# Mutating a helical minibinder against a bacterial HEPN domain-containing protein

The binder covers a mostly helical surface of a bacterial HEPN domain-containing protein. A nonpolar patch built around a tryptophan is bordered there by glutamates, an arginine and an acidic loop, and the 63-residue minibinder lays two helices across it.

Target sequence: MADLEQARSMLRMAYKDFNALIGMQENSLFADEIFGLHVQQAVEKALKAWLCVNEDIYPLTHELARLLVLLENHGADVEKFWPLVQFTMFAVQARYEEGISDLDEPINRAIEIENVRELLTHVEQRIAA

Starting binder sequence: SKEEELRRIDARKLRAVRQVHRVIKAIARSDGSARARYERRLAALKQELRELFALDDEVRARQ

The two are predicted to dock like this:
């Protein structure tokens, strides 16, 4: 049975991380690693909320790819959200080394905010259905 | 050792995730038969990740 109350709770928490992205959009005092970490957090919570709607038990993981493959295994169409898997590395790098940057290309904050909004909106629609 | 196996699995997962990102970029910039080849590669990387997640679970379940 779907756990819609848990899904709603996770989605509310994902929106808190999303609102942080909005707040950081035009403020360069926030490092790209911090922005990327909050992208990762919002996406993780949204994918876990989606799993709750599908009556899936989500693992205790920060690995976005694991959540995405689990959703696909249960028939969800997540192809458009796979590019967000890149943000897993921001959480990993933030834990190990801040002086080494795999960020050769700058994050486009407006684009990534839209990508996260599309995921959150999709999950909202799944909960309402 | 169990720890050594898990570190090797983590390295393979991270390499696969980075390749997924690169392949998605290649798909966005390609068409025709090149795009089809990249799409097949993406499917193979996703399957590798499924297998690595299952192997990770198996190793963690051992004594």
């Amino acid at each position: 049975m779907a756990d819609l109350e848990q899904a709603r709770s996770m989605l509310r928490m994902a929106y808190k991380d999303f609102n942080a992205l909005i707040g950081m959009q035009e403020n360069s005092l926030f490092a790209d690693e911090i922005f990327g970490l909050h992208v990762q957090q919002a996406v993780e919570k949204a994918l876990k909320a989606w799993l709750c709607v599908n009556e899936d038990i989500y693992p205790l993981t920060h690995e976005l790819a694991r959540l995405l493959v689990l959703l696909e295994n249960h028939g969800a169409d997540v192809e458009k959200f796979w590019p967000l898997v890149q943000f897993t590395m921001f959480a990993v790098q933030a834990r190990y080394e801040e002086g080494i940057s795999d960020l050769d290309e700058p994050i486009n904050r407006a684009i990534e905010i839209e990508n996260v909004r599309e995921l959150l909106t999709h999950v909202e629609q799944r909960i309402a259905a | 050792s169990k720890e050594e196996e898990l570190r090797r699995i983590d390295a393979r997962k991270l390499r696969a995730v980075r390749q997924v990102h690169r392949v998605i970029k290649a798909i966005a910039r390609s068409d025709g038969s090149a795009r089809a080849r990249y799409e097949r590669r993406l499917a193979a990387l996703k399957q590798e990740l499924r297998e690595l997640f299952a192997l990770d679970d198996e190793v963690r379940a051992r004594q």

All structures and binding outcomes here come from computation, not measurement. Each trial mutates the working design, the best so far, and its mutations are kept only if predicted binding improves. Residues cited with numbers of 63 or higher belong to the target, and the rest to the binder.

Trial 1. L42F and L49F, both in helix 2, increase predicted affinity. The leucines only graze the target, whereas both phenylalanines rest against its Trp82, and Phe49 also meets Ala65. The larger rings plausibly fill space around the tryptophan, though their separate contributions are unknown. Both enter the working design.

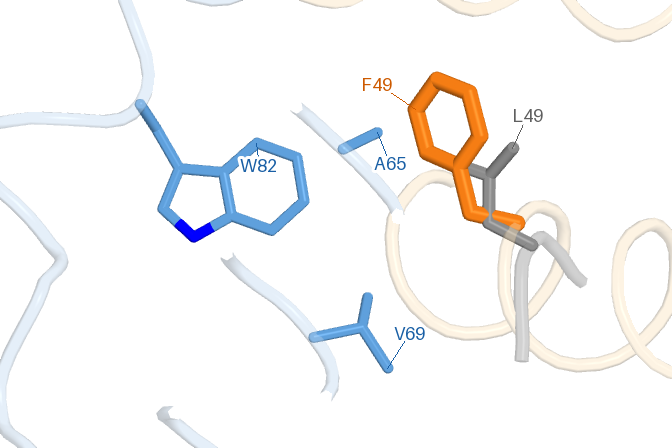
L49F beside target Ala65, Val69 and Trp82, with the old side chain gray, the new one orange and target residues blue. Here and below, any dashes link polar atoms that lie close in one sampled model; the text follows the consensus of the predictions, so the two can differ.

Trial 2. F42M, R50P and D57E give a far poorer predicted binder. No reliable pose emerges, so the new contacts are unknown. Proline probably disrupts helix 2, besides removing the arginine that reaches target Val69, Glu72 and Asn73.

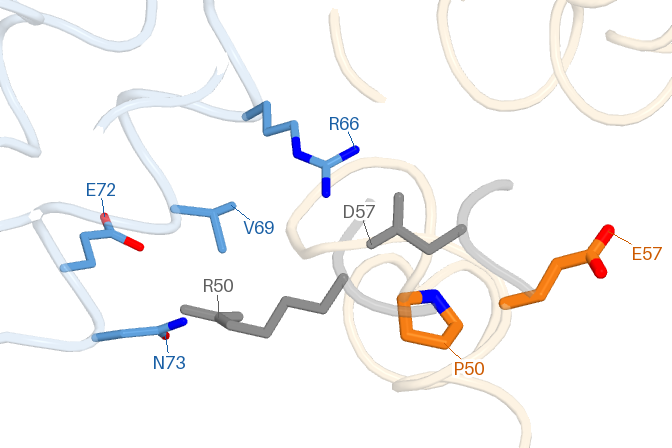
R50P and D57E overlaid on the earlier pose, near target Arg66, Val69, Glu72 and Asn73.

Trial 3. With K13E and F42P, predicted affinity decreases. In helix 1, the salt bridge from Lys13 to target Glu63 gives way to two neighbouring negative charges. Pro42 loses the contact with Trp82 and may also strain its helix.

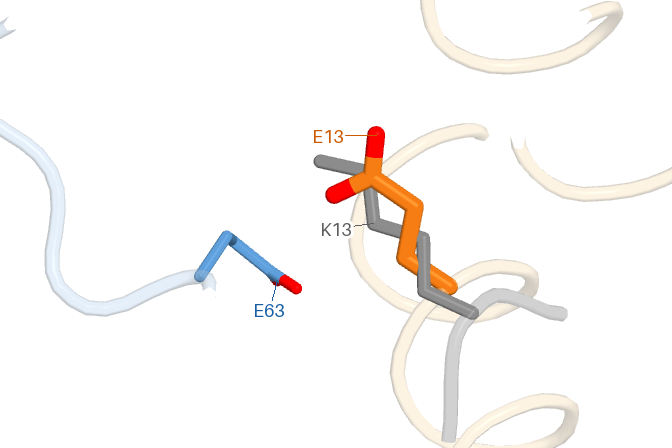
K13E beside target Glu63.

Trial 4. R50A and D57E make a poorer predicted binder. Glu57 preserves the salt bridge to target Arg66, but Ala50 is too short to cover Val69, pair with Glu72 or hydrogen-bond to Asn73. The missing arginine is the likelier cause.

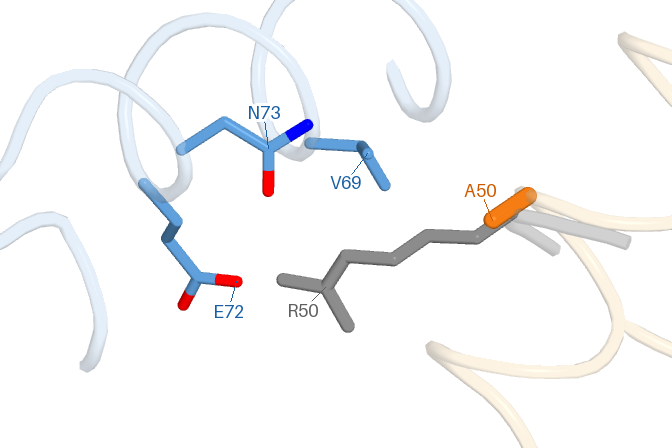
R50A with target Val69, Glu72 and Asn73.

Trial 5. F42L and F49Y decrease predicted affinity sharply. Leu42 gives up target Trp82 and only brushes Glu79. Tyr49 still lies against Ala65 and Trp82, but its hydroxyl may be costly to bury in such nonpolar surroundings.

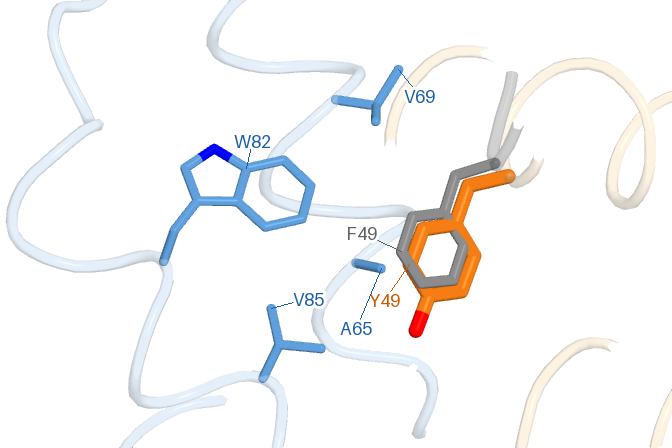
F49Y among target Ala65, Val69, Trp82 and Val85.

Trial 6. F42R and K46L yield a much poorer predicted binder. Arg42 trades contact with target Trp82 for a salt bridge to Glu72, while binder Arg50 loses its own bridge to that glutamate. Leu46 still touches Trp82 but cannot pair with Glu72 and Glu79 as lysine does. Exchanging the charged and nonpolar positions seems to suit this surface badly.

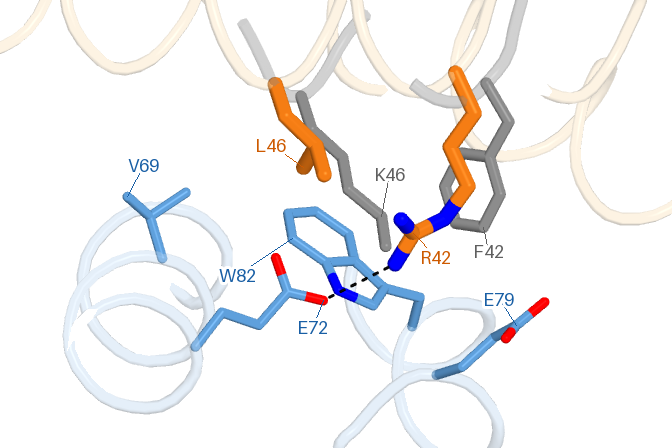
K46L and F42R near target Glu72, Glu79 and Trp82.

Trial 7. L14D and K46Y bring a large decrease in predicted affinity. Asp14 loses the leucine's nonpolar contact with target Met89. Tyr46 stays on Trp82 and hydrogen-bonds to Glu72, but forfeits both salt bridges. Contacts gained elsewhere, including a bridge from binder Arg29 to Glu105, apparently do not compensate.

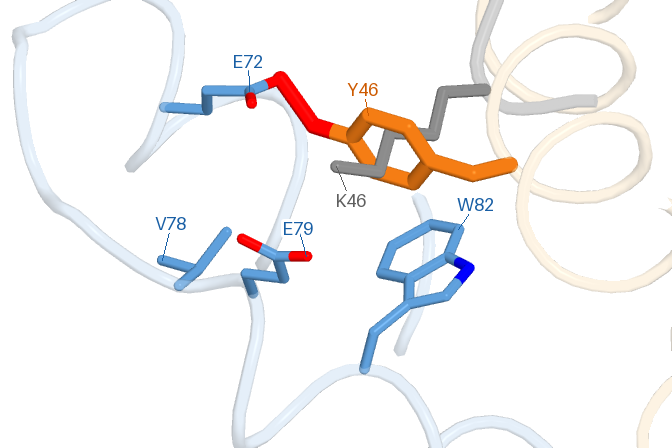
K46Y near target Glu72, Glu79 and Trp82.

Trial 8. Combining I24W with F49Y gives a far poorer predicted binder. Despite its bulk, Trp24 touches only target Pro83, where isoleucine also reaches Trp82, and binder Leu14 leaves Met89. Tyr49 keeps its neighbours. Both variants carrying it fare very badly, which casts suspicion on the hydroxyl without isolating it.

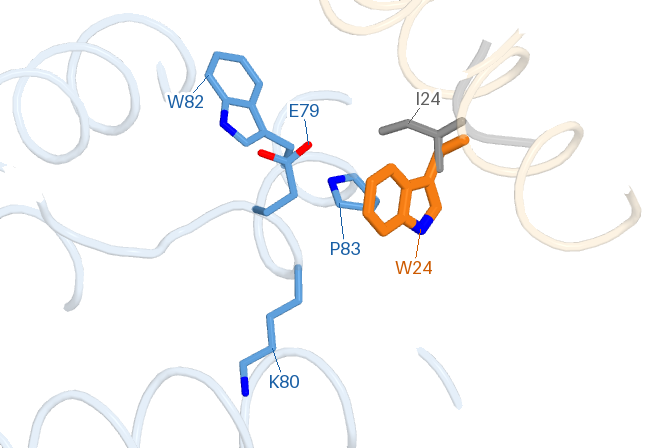
I24W beside target Trp82 and Pro83.

Trial 9. F42L and R50M decrease predicted affinity. Met50 retains the contact with target Val69 but neither polar link to Glu72 or Asn73, and Leu42 again lets go of Trp82. The drop is smaller than in trial 5, which shares F42L, suggesting that Tyr49 adds a cost there.

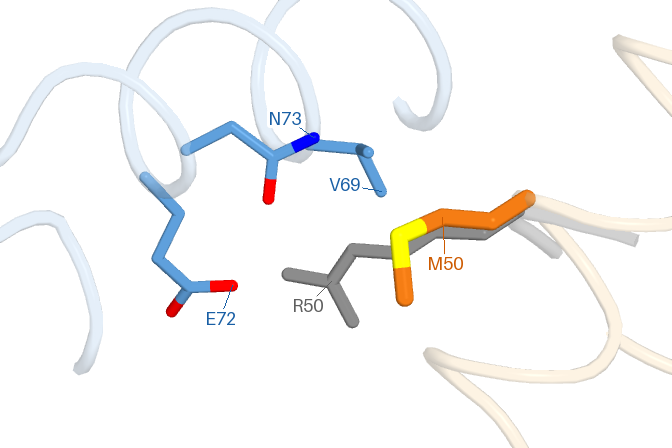
R50M with target Val69, Glu72 and Asn73.

Trial 10. F42E and D57T produce a poorer predicted binder. Glu42 replaces a ring on target Trp82 with a negative charge near Glu79, where repulsion is likely. At the other end of the patch, neutral Thr57 loses the salt bridge to Arg66.

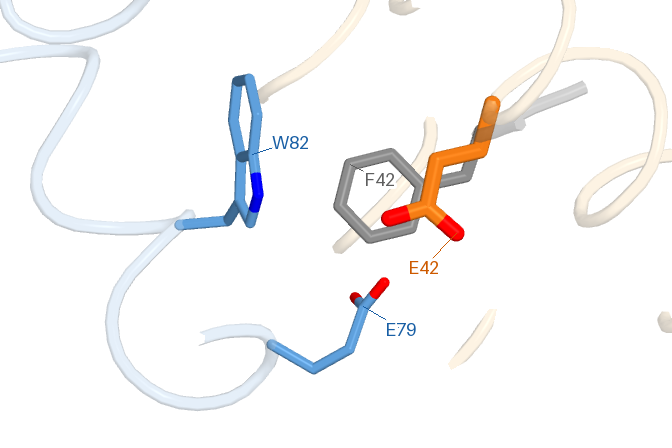
F42E near target Glu79 and Trp82.

Trial 11. R18K, D56E and D57A increase predicted affinity. The salt bridge to target Arg66 passes from position 57 to Glu56, whose extra length may give a better reach. However, Glu56 sits near the like charge of Glu63, and Lys18 loses the bridge to Asp102. With helix 1 both gaining and losing packing, the contacts do not clearly explain the improvement. All three mutations join the working design.

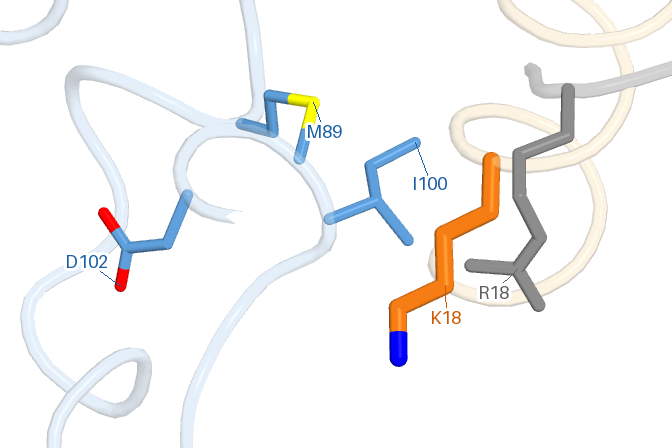
R18K with target Met89, Ile100 and Asp102.

Trial 12. K13R and K25E make a poorer predicted binder. Arg13 keeps the packing and salt bridge with target Glu63. Glu25 lies against Glu105, which the lysine only skims, so placing an acid by the acidic loop is a plausible cause.

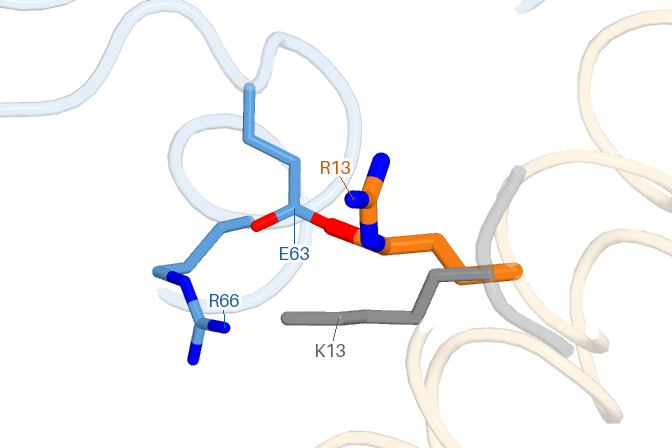
K13R beside target Glu63 and Arg66.

Trial 13. With K46R and F53M, predicted affinity decreases. Both keep their target partners: Glu79 and Trp82 for Arg46, and Ala65, Arg66 and Val69 for Met53. Nearby, binder Lys13 and Arg50 lose packing against Glu63 and Val69 respectively, hinting that side-chain shape matters even when the chemistry is similar.

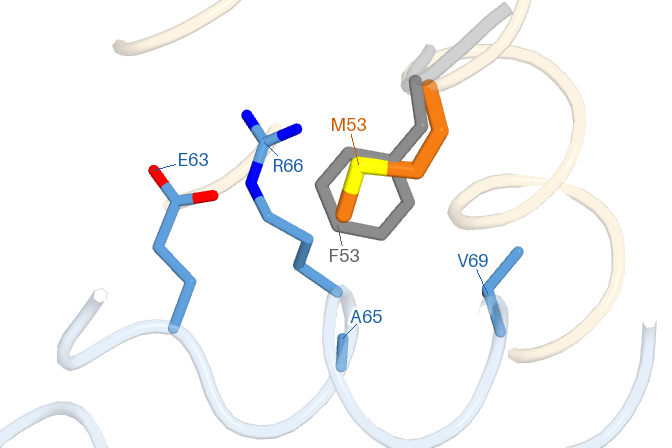
F53M among target Ala65, Arg66 and Val69.

Trial 14. K13D, I24Y and E56T give a much poorer predicted binder, and the pose shifts. Asp13 confronts target Glu63 with a like charge, while Thr56 offers Arg66 a hydrogen bond in place of a salt bridge. Tyr24 stays on Pro83, but binder Phe42 loses that contact. Removing two neighbouring charge pairs may loosen this edge of the interface.

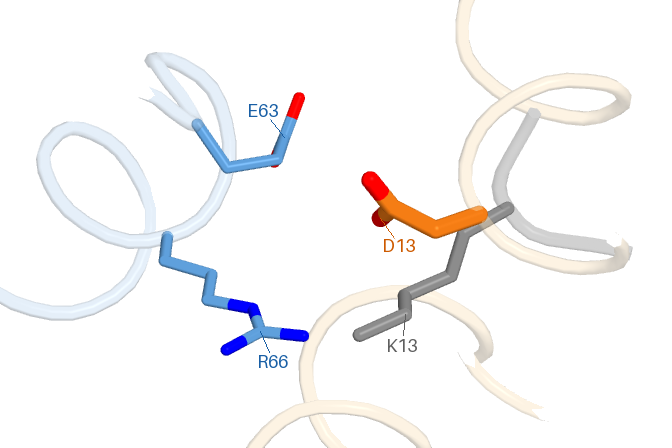
K13D beside target Glu63 and Arg66.

Trial 15. K13Q and R50K decrease predicted affinity steeply. Neutral Gln13 loses the salt bridge to target Glu63 and hardly reaches it, whereas Lys50 maintains contact with Val69 and the bridge to Glu72. The contacts point to position 13, though they may not account for so large a drop.

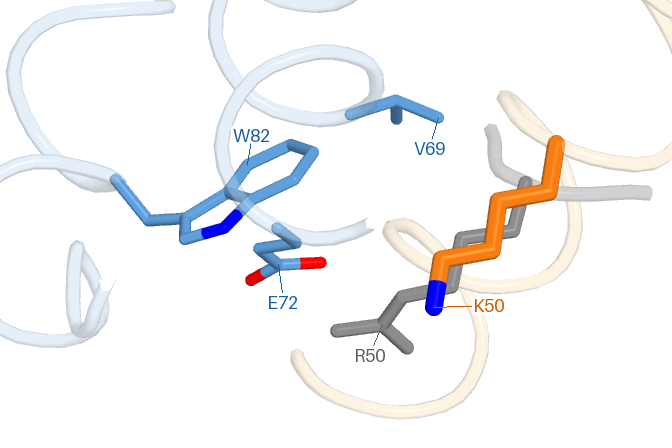
R50K with target Val69, Glu72 and Trp82.

Trial 16. K25R, F53R and E56R result in a far poorer predicted binder. The variant cannot be placed on the target with confidence. Judging from the earlier pose, arginines at 53 and 56 would crowd target Arg66 with positive charge while removing an aromatic contact and a salt bridge.

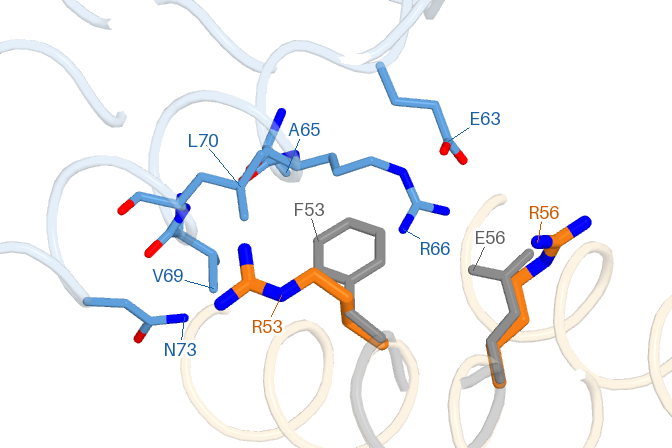
F53R and E56R overlaid on the earlier pose, near target Glu63, Ala65, Arg66 and Val69.

Trial 17. F42Y and K46Y greatly decrease predicted affinity. The binding pose becomes uncertain, leaving no contacts to interpret. Tyr46 cannot supply the lysine's charge for target Glu79, and two tyrosines may be hard to fit around Trp82.

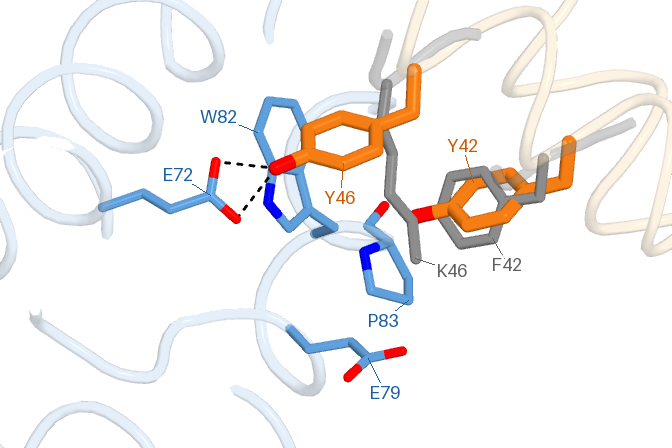
K46Y and F42Y with target Glu72, Glu79, Trp82 and Pro83.

Trial 18. H21R and I24N make a better predicted binder. Arg21 keeps the histidine's hydrogen bond to target Gln86, lies along Gln86 and Met89, pairs with Asp104 and hydrogen-bonds to the Glu105 backbone. Asn24 touches Pro83 as isoleucine does. The arginine's reach into the acidic loop is the likelier explanation, although neither mutation is tested alone. Both are carried forward.

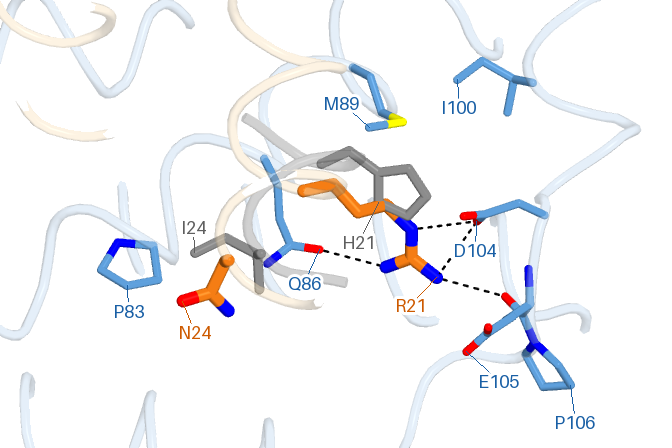
H21R and I24N with target Pro83, Gln86, Met89, Asp104 and Glu105.

Trial 19. R21N and R50Y cause a large decrease in predicted affinity. The short Asn21 retains only packing against target Gln86, and binder Lys25 also loses its bridge to Asp104. Tyr50 still covers Val69, but reduces the Glu72 salt bridge to a hydrogen bond and misses Asn73. Both sites appear to prefer a long, positive side chain.

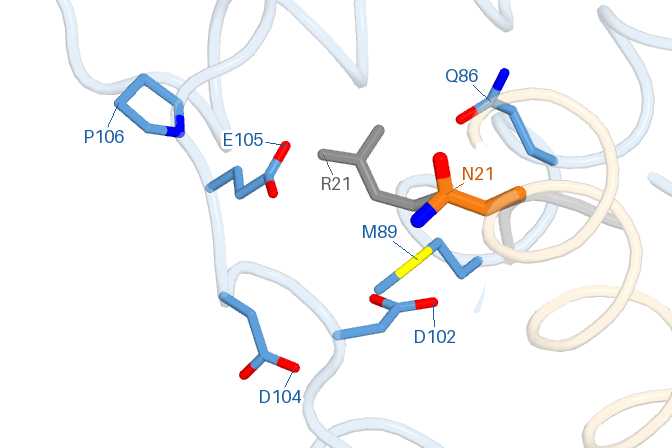
R21N with target Gln86, Met89, Asp104 and Glu105.

The best design overall comes from trial 18. It carries R18K, H21R, I24N, L42F, L49F, D56E and D57A, and is a far better predicted binder than the start, with a confidently modelled interface.

Final binder sequence: SKEEELRRIDARKLRAVKQVRRVNKAIARSDGSARARYERRFAALKQEFRELFALEAEVRARQ

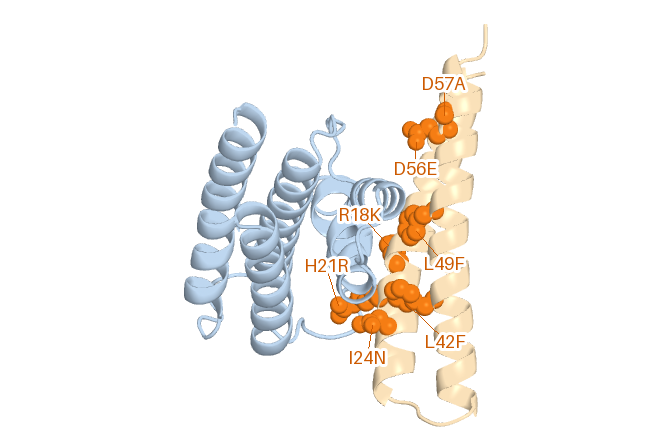
The final complex, with the target pale blue, the binder pale orange and side chains that differ from the start as orange spheres.

Against this target, the predictions favor a nonpolar centre with matched charges around it. On binder helix 2, phenylalanines at 42, 49 and 53 cover the patch formed by target Trp82, Ala65 and Val69. On helix 1, Leu14, Val17 and Val20 supply aliphatic contacts along the stretch from Pro83 to Gln93.

Around the rim, the favored binder-to-target pairs are Lys13 with Glu63, Lys46 with Glu79, Arg50 with Glu72, and Glu56 with Arg66. Arg21, supported by Lys25 and Arg29, engages the loop at Asp104 and Glu105.

Because the mutations come in groups, preferences at single positions remain inferences. With that caution, the predictions favor avoiding prolines in the helices, acids facing the target's glutamates, arginines crowding its Arg66, large rings at binder position 24, tyrosine at 46 or 49, and loss of the phenylalanine at 42 or the positive charges at 13, 21, 46 and 50.